# Nanobody design against a tail fiber assembly protein

The target was a tail fiber assembly protein from Pseudomonadota, possibly a single domain of it.

Target sequence: MPDDFDGEPGKARYDGSQWVPYADLGAAKANNQATRDTLLVVAALRIAPLQDASDLGTATDADVATLKAWKQYRVAVSRVDLSSTDIMWPIPPA

Starting nanobody, numbered sequentially along the chain like the target: DVQLQESGGGLVQAGGSLRLSCAASGSISSFLMVGWWRQAPGKEREFVARIFDSTPKELADSVKGRFTISIDSAENTLALQMNRLKPEDTAVYYCFAFRRNAYWGQGTQVTVSS

In silico complex, binder last:
Amino acid sequence: MPDDFDGEPGKARYDGSQWVPYADLGAAKANNQATRDTLLVVAALRIAPLQDASDLGTATDADVATLKAWKQYRVAVSRVDLSSTDIMWPIPPA
Amino acid sequence: DVQLQESGGGLVQAGGSLRLSCAASGSISSFLMVGWWRQAPGKEREFVARIFDSTPKELADSVKGRFTISIDSAENTLALQMNRLKPEDTAVYYCFAFRRNAYWGQGTQVTVSS
């Protein structure tokens, strides 16, 4: 809730769950950078043990498929254009 | 879908403590990652602390030894205990949660006066 927002007409918009300041594009950019960085960390943590299993020759067929899916996800996240205000984040593998 | 609400911010003197809380509209422990980020005026939002998939907690180097992140299962909240606060800790602090989508709270202001 923007408790101290004292906006003029047209200074706020509804994002589907809360009112946000319309002129808050800098905060949106900061969110996007932090989100991408976090999703890259998630992908790295999921990939690491699968990559180890592959490198050691003990990966199952399921491991190989999951590894590929997470690598595809990580690449897609890395290529997201952070300058957009309407980013459609890639959906992570199950 | 998921709503996050921070509380516990305020004005505190250097050396003091604050405890931030983040309430979620679902079980906080169901998320793959939960954490805290902060943003000072004119600066990029920076990582503070996170809990990932029940693995060891991670904190930014600038807050290690002073801040502690935890999940309070009884209250269903993510907490950030902030001790030995410095003026450099002044920022808006944001709760973050991830399951399939990323969710951000509105932020809570922490101001550390000298």

Every structure and binding effect described here was computed, and however plausible, none was measured.

## The CDR loops along the target's helical face

The first mutant carried F52Y. In the starting design, Phe52 of the binder's CDR2 lay against Val42 and Leu45 of the target. The mutant ranked about level with that design, which remained the incumbent, the best so far. Tyr52 kept the Leu45 contact and formed a hydrogen bond to the target's Arg46 but lost Val42, so a polar gain may have offset a nonpolar loss.

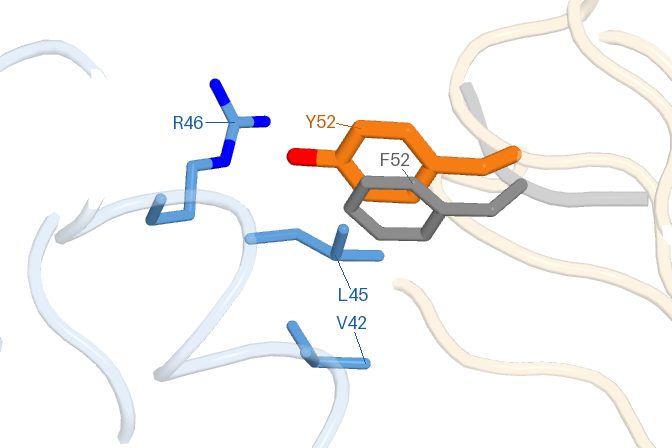
F52Y is shown near Val42, Leu45 and Arg46, with the old side chain gray, the new one orange and the target's residues blue. These views use one predicted model apiece and draw its polar contacts as dashes; the text counts only contacts that most of the models share.

F98G removed a CDR3 ring that rested on the target's Leu39, Val42 and Pro92. This mutant came out behind in the prediction, and it could not be placed reliably on the target. The phenylalanine had bridged helix and loop residues, and glycine probably left that hydrophobic patch uncovered.

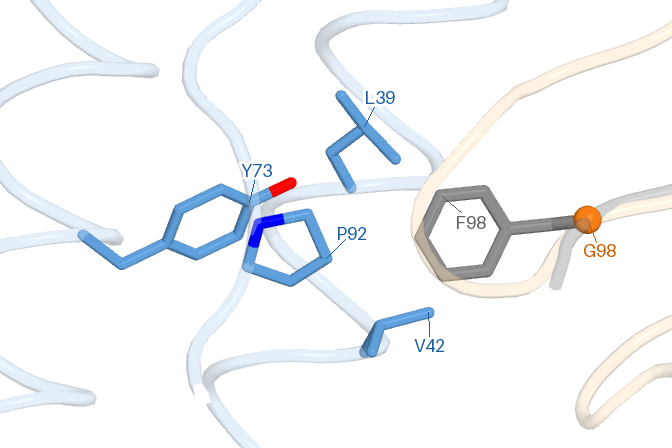
F98G is laid onto the incumbent's pose, with the target's Leu39, Val42, Tyr73 and Pro92.

L32Y + F96Y altered two loops at once. Leu32 in CDR1 only grazed the target's Val42 and Arg46, while Phe96 in CDR3 sat against its Thr38. The pair ranked lower than the incumbent and gave no dependable binding geometry. Either the bulkier residue at 32 or the added hydroxyl at 96 could have been responsible.

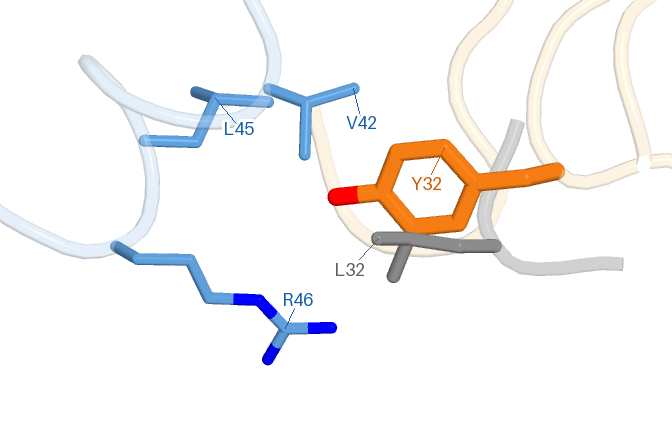
L32Y is shown with the target's Val42, Leu45 and Arg46.

With F52I, a branched aliphatic side chain replaced the ring that touched the target's Val42 and Leu45. The predicted ranking hardly moved. The mutant's placement was too uncertain for contacts to be assigned, so the tie suggested only tentatively that position 52 did not require an aromatic residue.

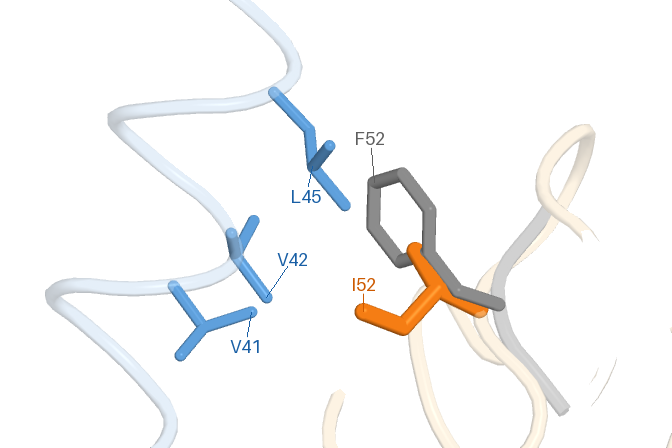
F52I is shown with the target's Val41, Val42 and Leu45.

L32Q put a polar amide in place of the leucine that skimmed the target's Val42 and Arg46. Mutant and incumbent were essentially tied in the prediction. Gln32 brushed the same two residues and also reached Trp70, but all these contacts were faint, which may explain why they mattered little.

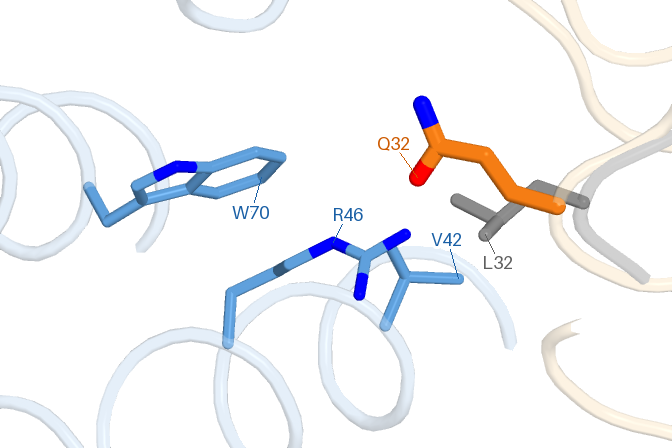
L32Q is shown with the target's Val42, Arg46 and Trp70.

The next mutant was D53F + F96Y. Asp53 in CDR2 formed a salt bridge with the target's Arg46, and Phe96 covered Thr38. The combination came out behind, with no trustworthy model of the complex. Phenylalanine cannot pair with a positive charge, so loss of the salt bridge was a plausible cause. However, F96Y had now appeared in two lower-ranking mutants and could equally have been at fault.

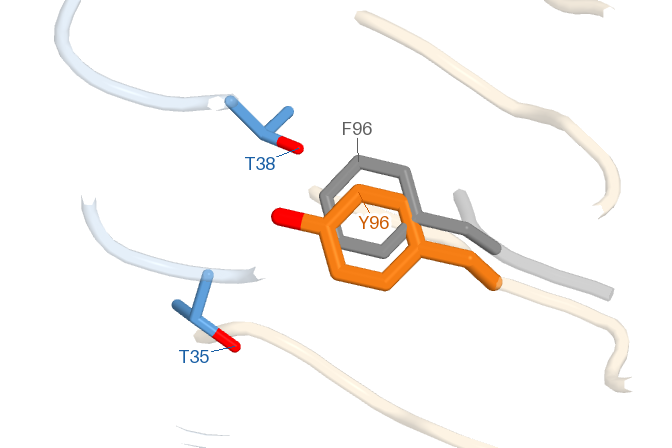
F96Y is shown with the target's Thr35 and Thr38.

F52H + D53Y changed neighboring CDR2 residues, the ring on the target's Val42 and Leu45 and the carboxylate paired with its Arg46. The prediction ranked this mutant lower and left its orientation unresolved. Position 52 had tolerated two other side chains, which cast suspicion on the loss of Asp53, although the more polar histidine might also have contributed.

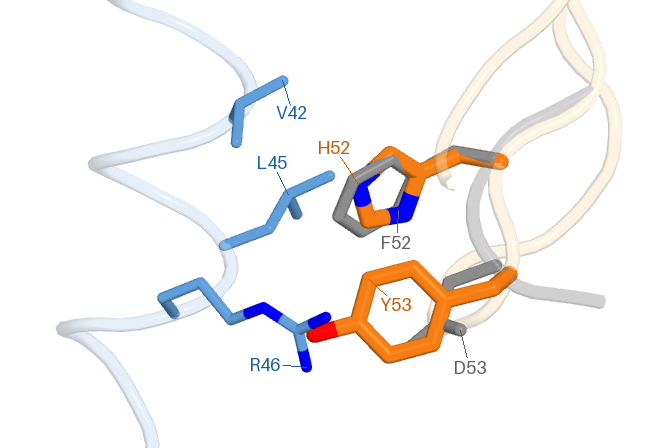
F52H + D53Y is laid onto the incumbent's pose, with the target's Val42, Leu45 and Arg46.

## CDR3 and the target's C-terminal loop

R100T shortened and neutralized a CDR3 arginine that made only glancing contact with the target's Ile91 and Pro92. The predicted standing was practically unchanged. Thr100 touched the same pair just as lightly, suggesting that neither the length nor the charge of arginine was doing much there.

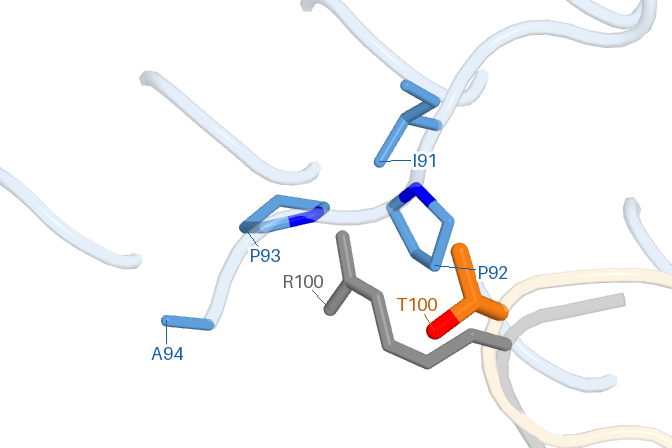
R100T is shown with the target's Ile91, Pro92, Pro93 and Ala94.

R100Y placed an aromatic ring at the same position, where the arginine skirted Ile91 and Pro92. This mutant also drew level with the incumbent. Tyr100 retained only a faint contact with Pro92. Aromatic rings often stack well against proline, but this one apparently lay too far out to benefit.

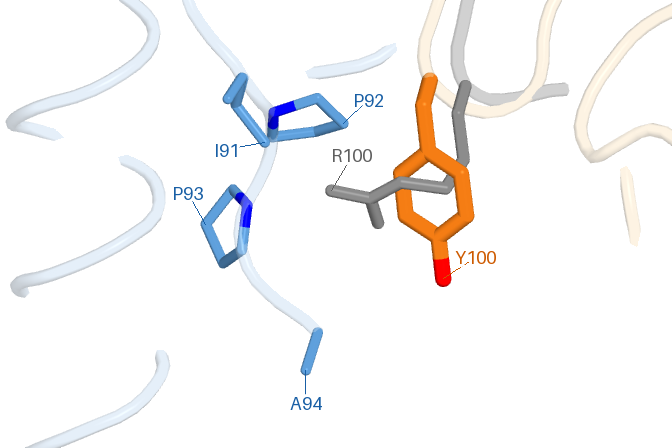
R100Y is shown with the target's Ile91, Pro92, Pro93 and Ala94.

F96W + F98Y enlarged both CDR3 phenylalanines, the first lying on the target's Thr38 and the second on Leu39, Val42 and Pro92. The double mutant fell behind in the prediction, and no convincing bound arrangement emerged. Both positions remained aromatic, so aromatic character alone was seemingly insufficient. Extra bulk or a buried polar group at either one may have spoiled the fit.

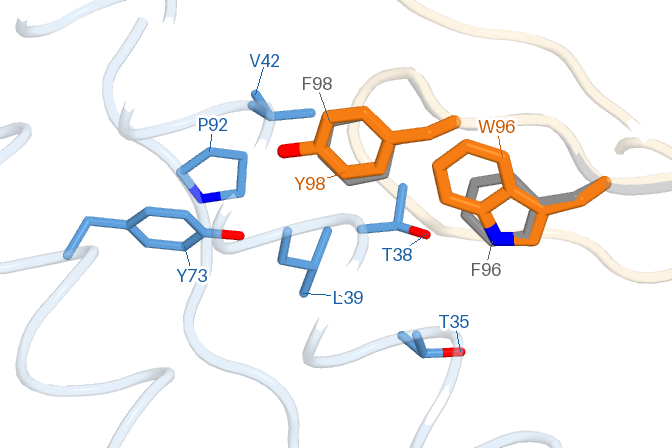
F96W + F98Y is laid onto the incumbent's pose, with the target's Thr35, Thr38, Leu39, Val42, Tyr73 and Pro92.

## CDR1 and CDR3 around Thr38 and Val42

M33L replaced a CDR1 methionine that lay across the target's Thr38 and Val42. The mutant came out ahead in the prediction and became the incumbent. Leu33 touched the same two residues, while the binder's framework Trp37 lost its contact with the target's Ala34, so the contacts did not explain the gain. Leucine is less flexible than methionine and may have fitted the same surface at a smaller cost in conformational freedom.

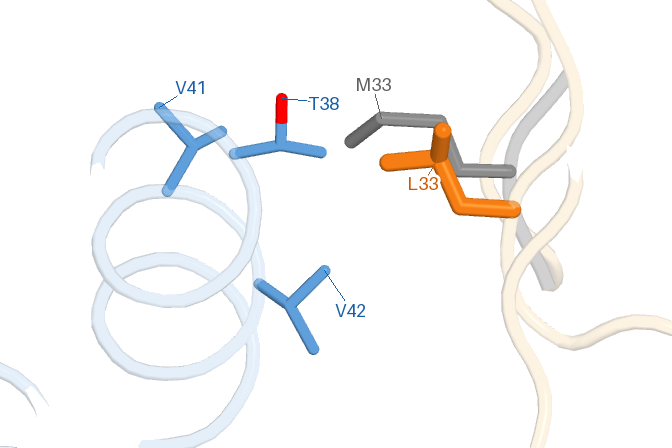
M33L is shown with the target's Thr38, Val41 and Val42.

L32M + A102P was then made on the Leu33 background. There, Leu32 rested on the target's Val42, and Ala102 in CDR3 just reached its Thr35. This mutant ranked higher, and both replacements were carried forward.

Met32 extended across Val42, Arg46 and Trp70, while Pro102 settled against Thr35 and Trp89. A long nonpolar side chain may have engaged the surface that glutamine had merely brushed. Proline, for its part, offers a ring that suits tryptophan and can stiffen a loop. Neither replacement was made alone, so the credit could not be divided.

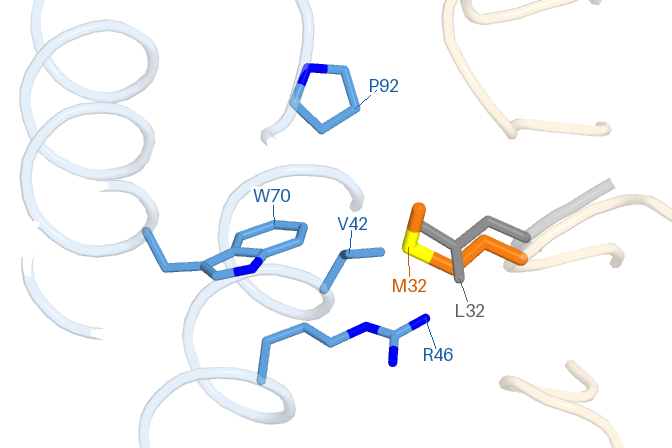
L32M is shown with the target's Val42, Arg46, Trp70 and Pro92.

R100N changed the arginine that, in the new incumbent, lightly touched the target's Pro90, Ile91 and Pro92. It made no appreciable difference to the ranking and was not kept. Asn100 had the same marginal contacts. The similar showing of arginine, threonine, tyrosine and asparagine pointed to a permissive position at the rim.

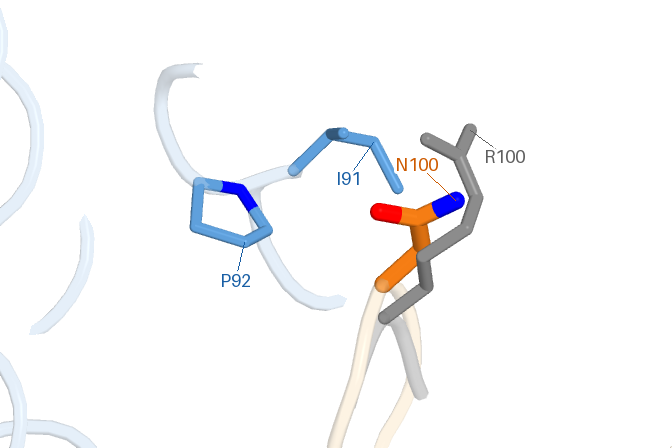
R100N is shown with the target's Ile91 and Pro92.

F96S exchanged the ring over the target's Thr38 for a small polar side chain. The mutant came out far behind in the prediction. Ser96 had no consistent contact with the target, and the whole binder shifted. Its Met32 left Trp70, Trp37 left Thr38 and Pro102 left Trp89, while new contacts from Trp37 to Ala34 and from Arg50 to Val41 did not compensate.

Although Phe96 had only one partner, it seemed to set the seating of the wider interface. Taken with the tyrosine and tryptophan mutants, which carried other replacements too, this suggested a space well matched to phenylalanine.

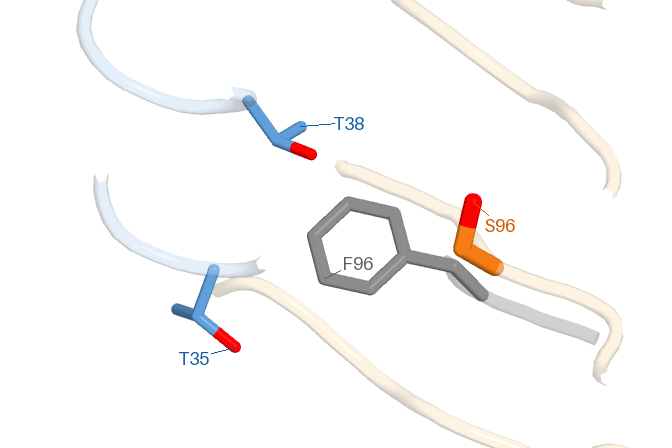
F96S is shown with the target's Thr35 and Thr38.

## CDR2 and CDR3 around Leu45 and Leu39

P56L replaced a CDR2 proline that had no persistent contact with the target. The prediction ranked the mutant higher, making it the incumbent. Leu56 lightly met the target's Leu45, and the binder's Met32 gained a contact with Pro92. So faint a leucine contact hardly accounted for the result, and releasing the proline's backbone constraint may also have let the binder settle differently.

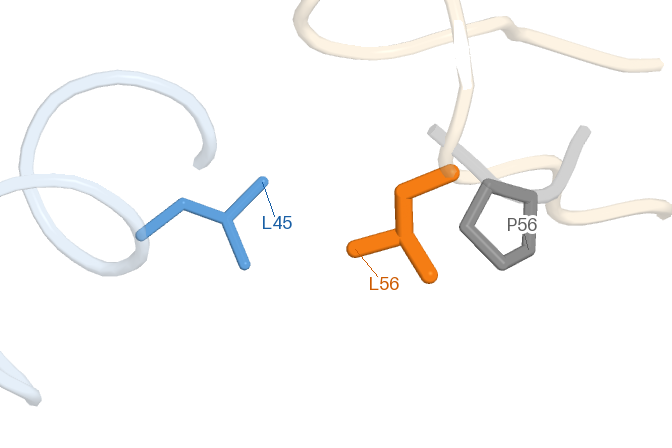
P56L is shown with the target's Leu45.

F98K introduced a positive charge where the ring met the target's Leu39, Val42 and Pro92. This mutant ranked far lower, and its position on the target could not be established. Burying a charge among nonpolar side chains is costly, and lysine lacks a broad flat face. As with glycine, the likely problem was the loss of a well-fitted hydrophobic cover.

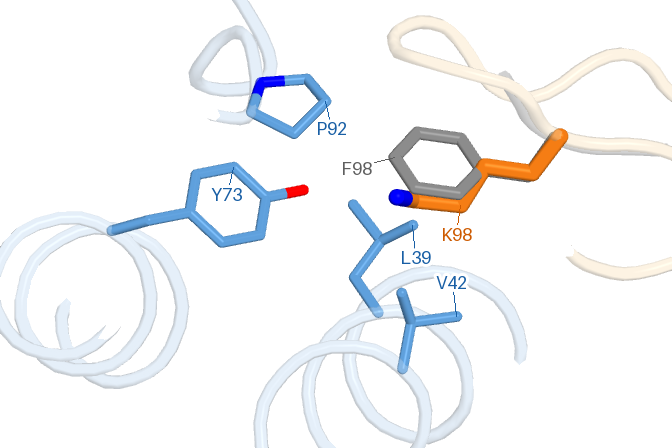
F98K is laid onto the incumbent's pose, with the target's Leu39, Val42, Tyr73 and Pro92.

R50N + L56G trimmed two CDR2 side chains, Arg50, which grazed the target's Val41, and Leu56, which grazed its Leu45. In the prediction, the pair came out far behind the incumbent. Asn50 just reached Thr38, Gly56 made no lasting contact, and the binder moved.

Met32 lost the target's Arg46 and Trp70, and framework Arg45 lost Ala34. Meanwhile Trp37 picked up Ala34, and Phe96 and Phe98 picked up Thr35. The size of the drop suggested that one or both original residues helped to shape CDR2 or orient the binder, but their roles could not be separated.

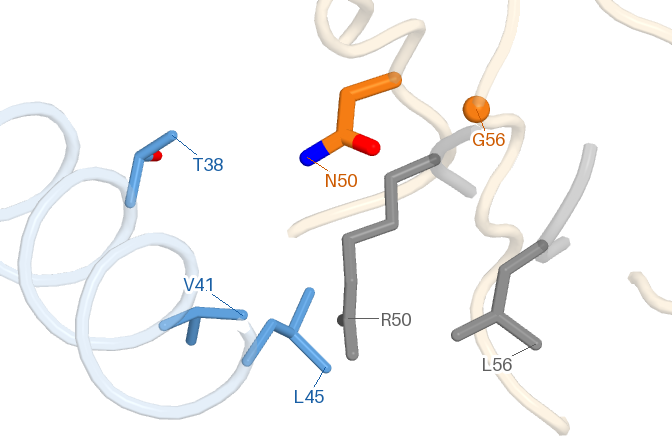
R50N + L56G is shown with the target's Thr38, Val41 and Leu45.

## The interface as a whole

The best design carried L32M + M33L + P56L + A102P. It ranked far higher than the starting nanobody, and its interface was predicted with moderate confidence.

Its sequence was: DVQLQESGGGLVQAGGSLRLSCAASGSISSFMLVGWWRQAPGKEREFVARIFDSTLKELADSVKGRFTISIDSAENTLALQMNRLKPEDTAVYYCFAFRRNPYWGQGTQVTVSS

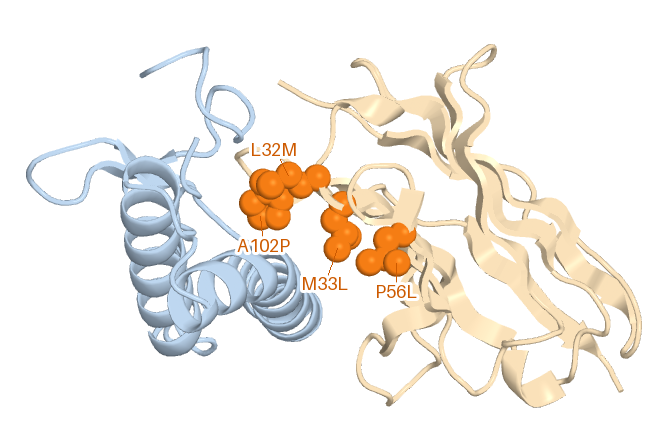
The whole complex is shown with the target pale blue, the binder pale orange and the side chains that differ from the start as orange spheres.

The predictions favored close nonpolar coverage of the target's helix around Thr38, Leu39 and Val42. The binder's Phe96 and Phe98 had the strongest support as anchors, and leucine suited position 33 better than methionine. Met32 and Pro102, favored as a pair, extended the interface to the target's Trp70 and Trp89. Leucine was preferred to proline at 56.

Polar contacts flanked this core. The binder's Asp53 paired with the target's Arg46, and framework Trp104 hydrogen-bonded to Asn31 and Thr35, although the contribution of neither was isolated. Binder position 52 accepted phenylalanine, tyrosine or, less certainly, isoleucine, and position 100 was indifferent to every replacement tried.

Above all, the predictions argued against serine at 96 and glycine or lysine at 98. On the weaker evidence of combined replacements, they also discouraged enlarging those two rings, giving up the negative charge at 53, and shortening the side chains at 50 and 56 together.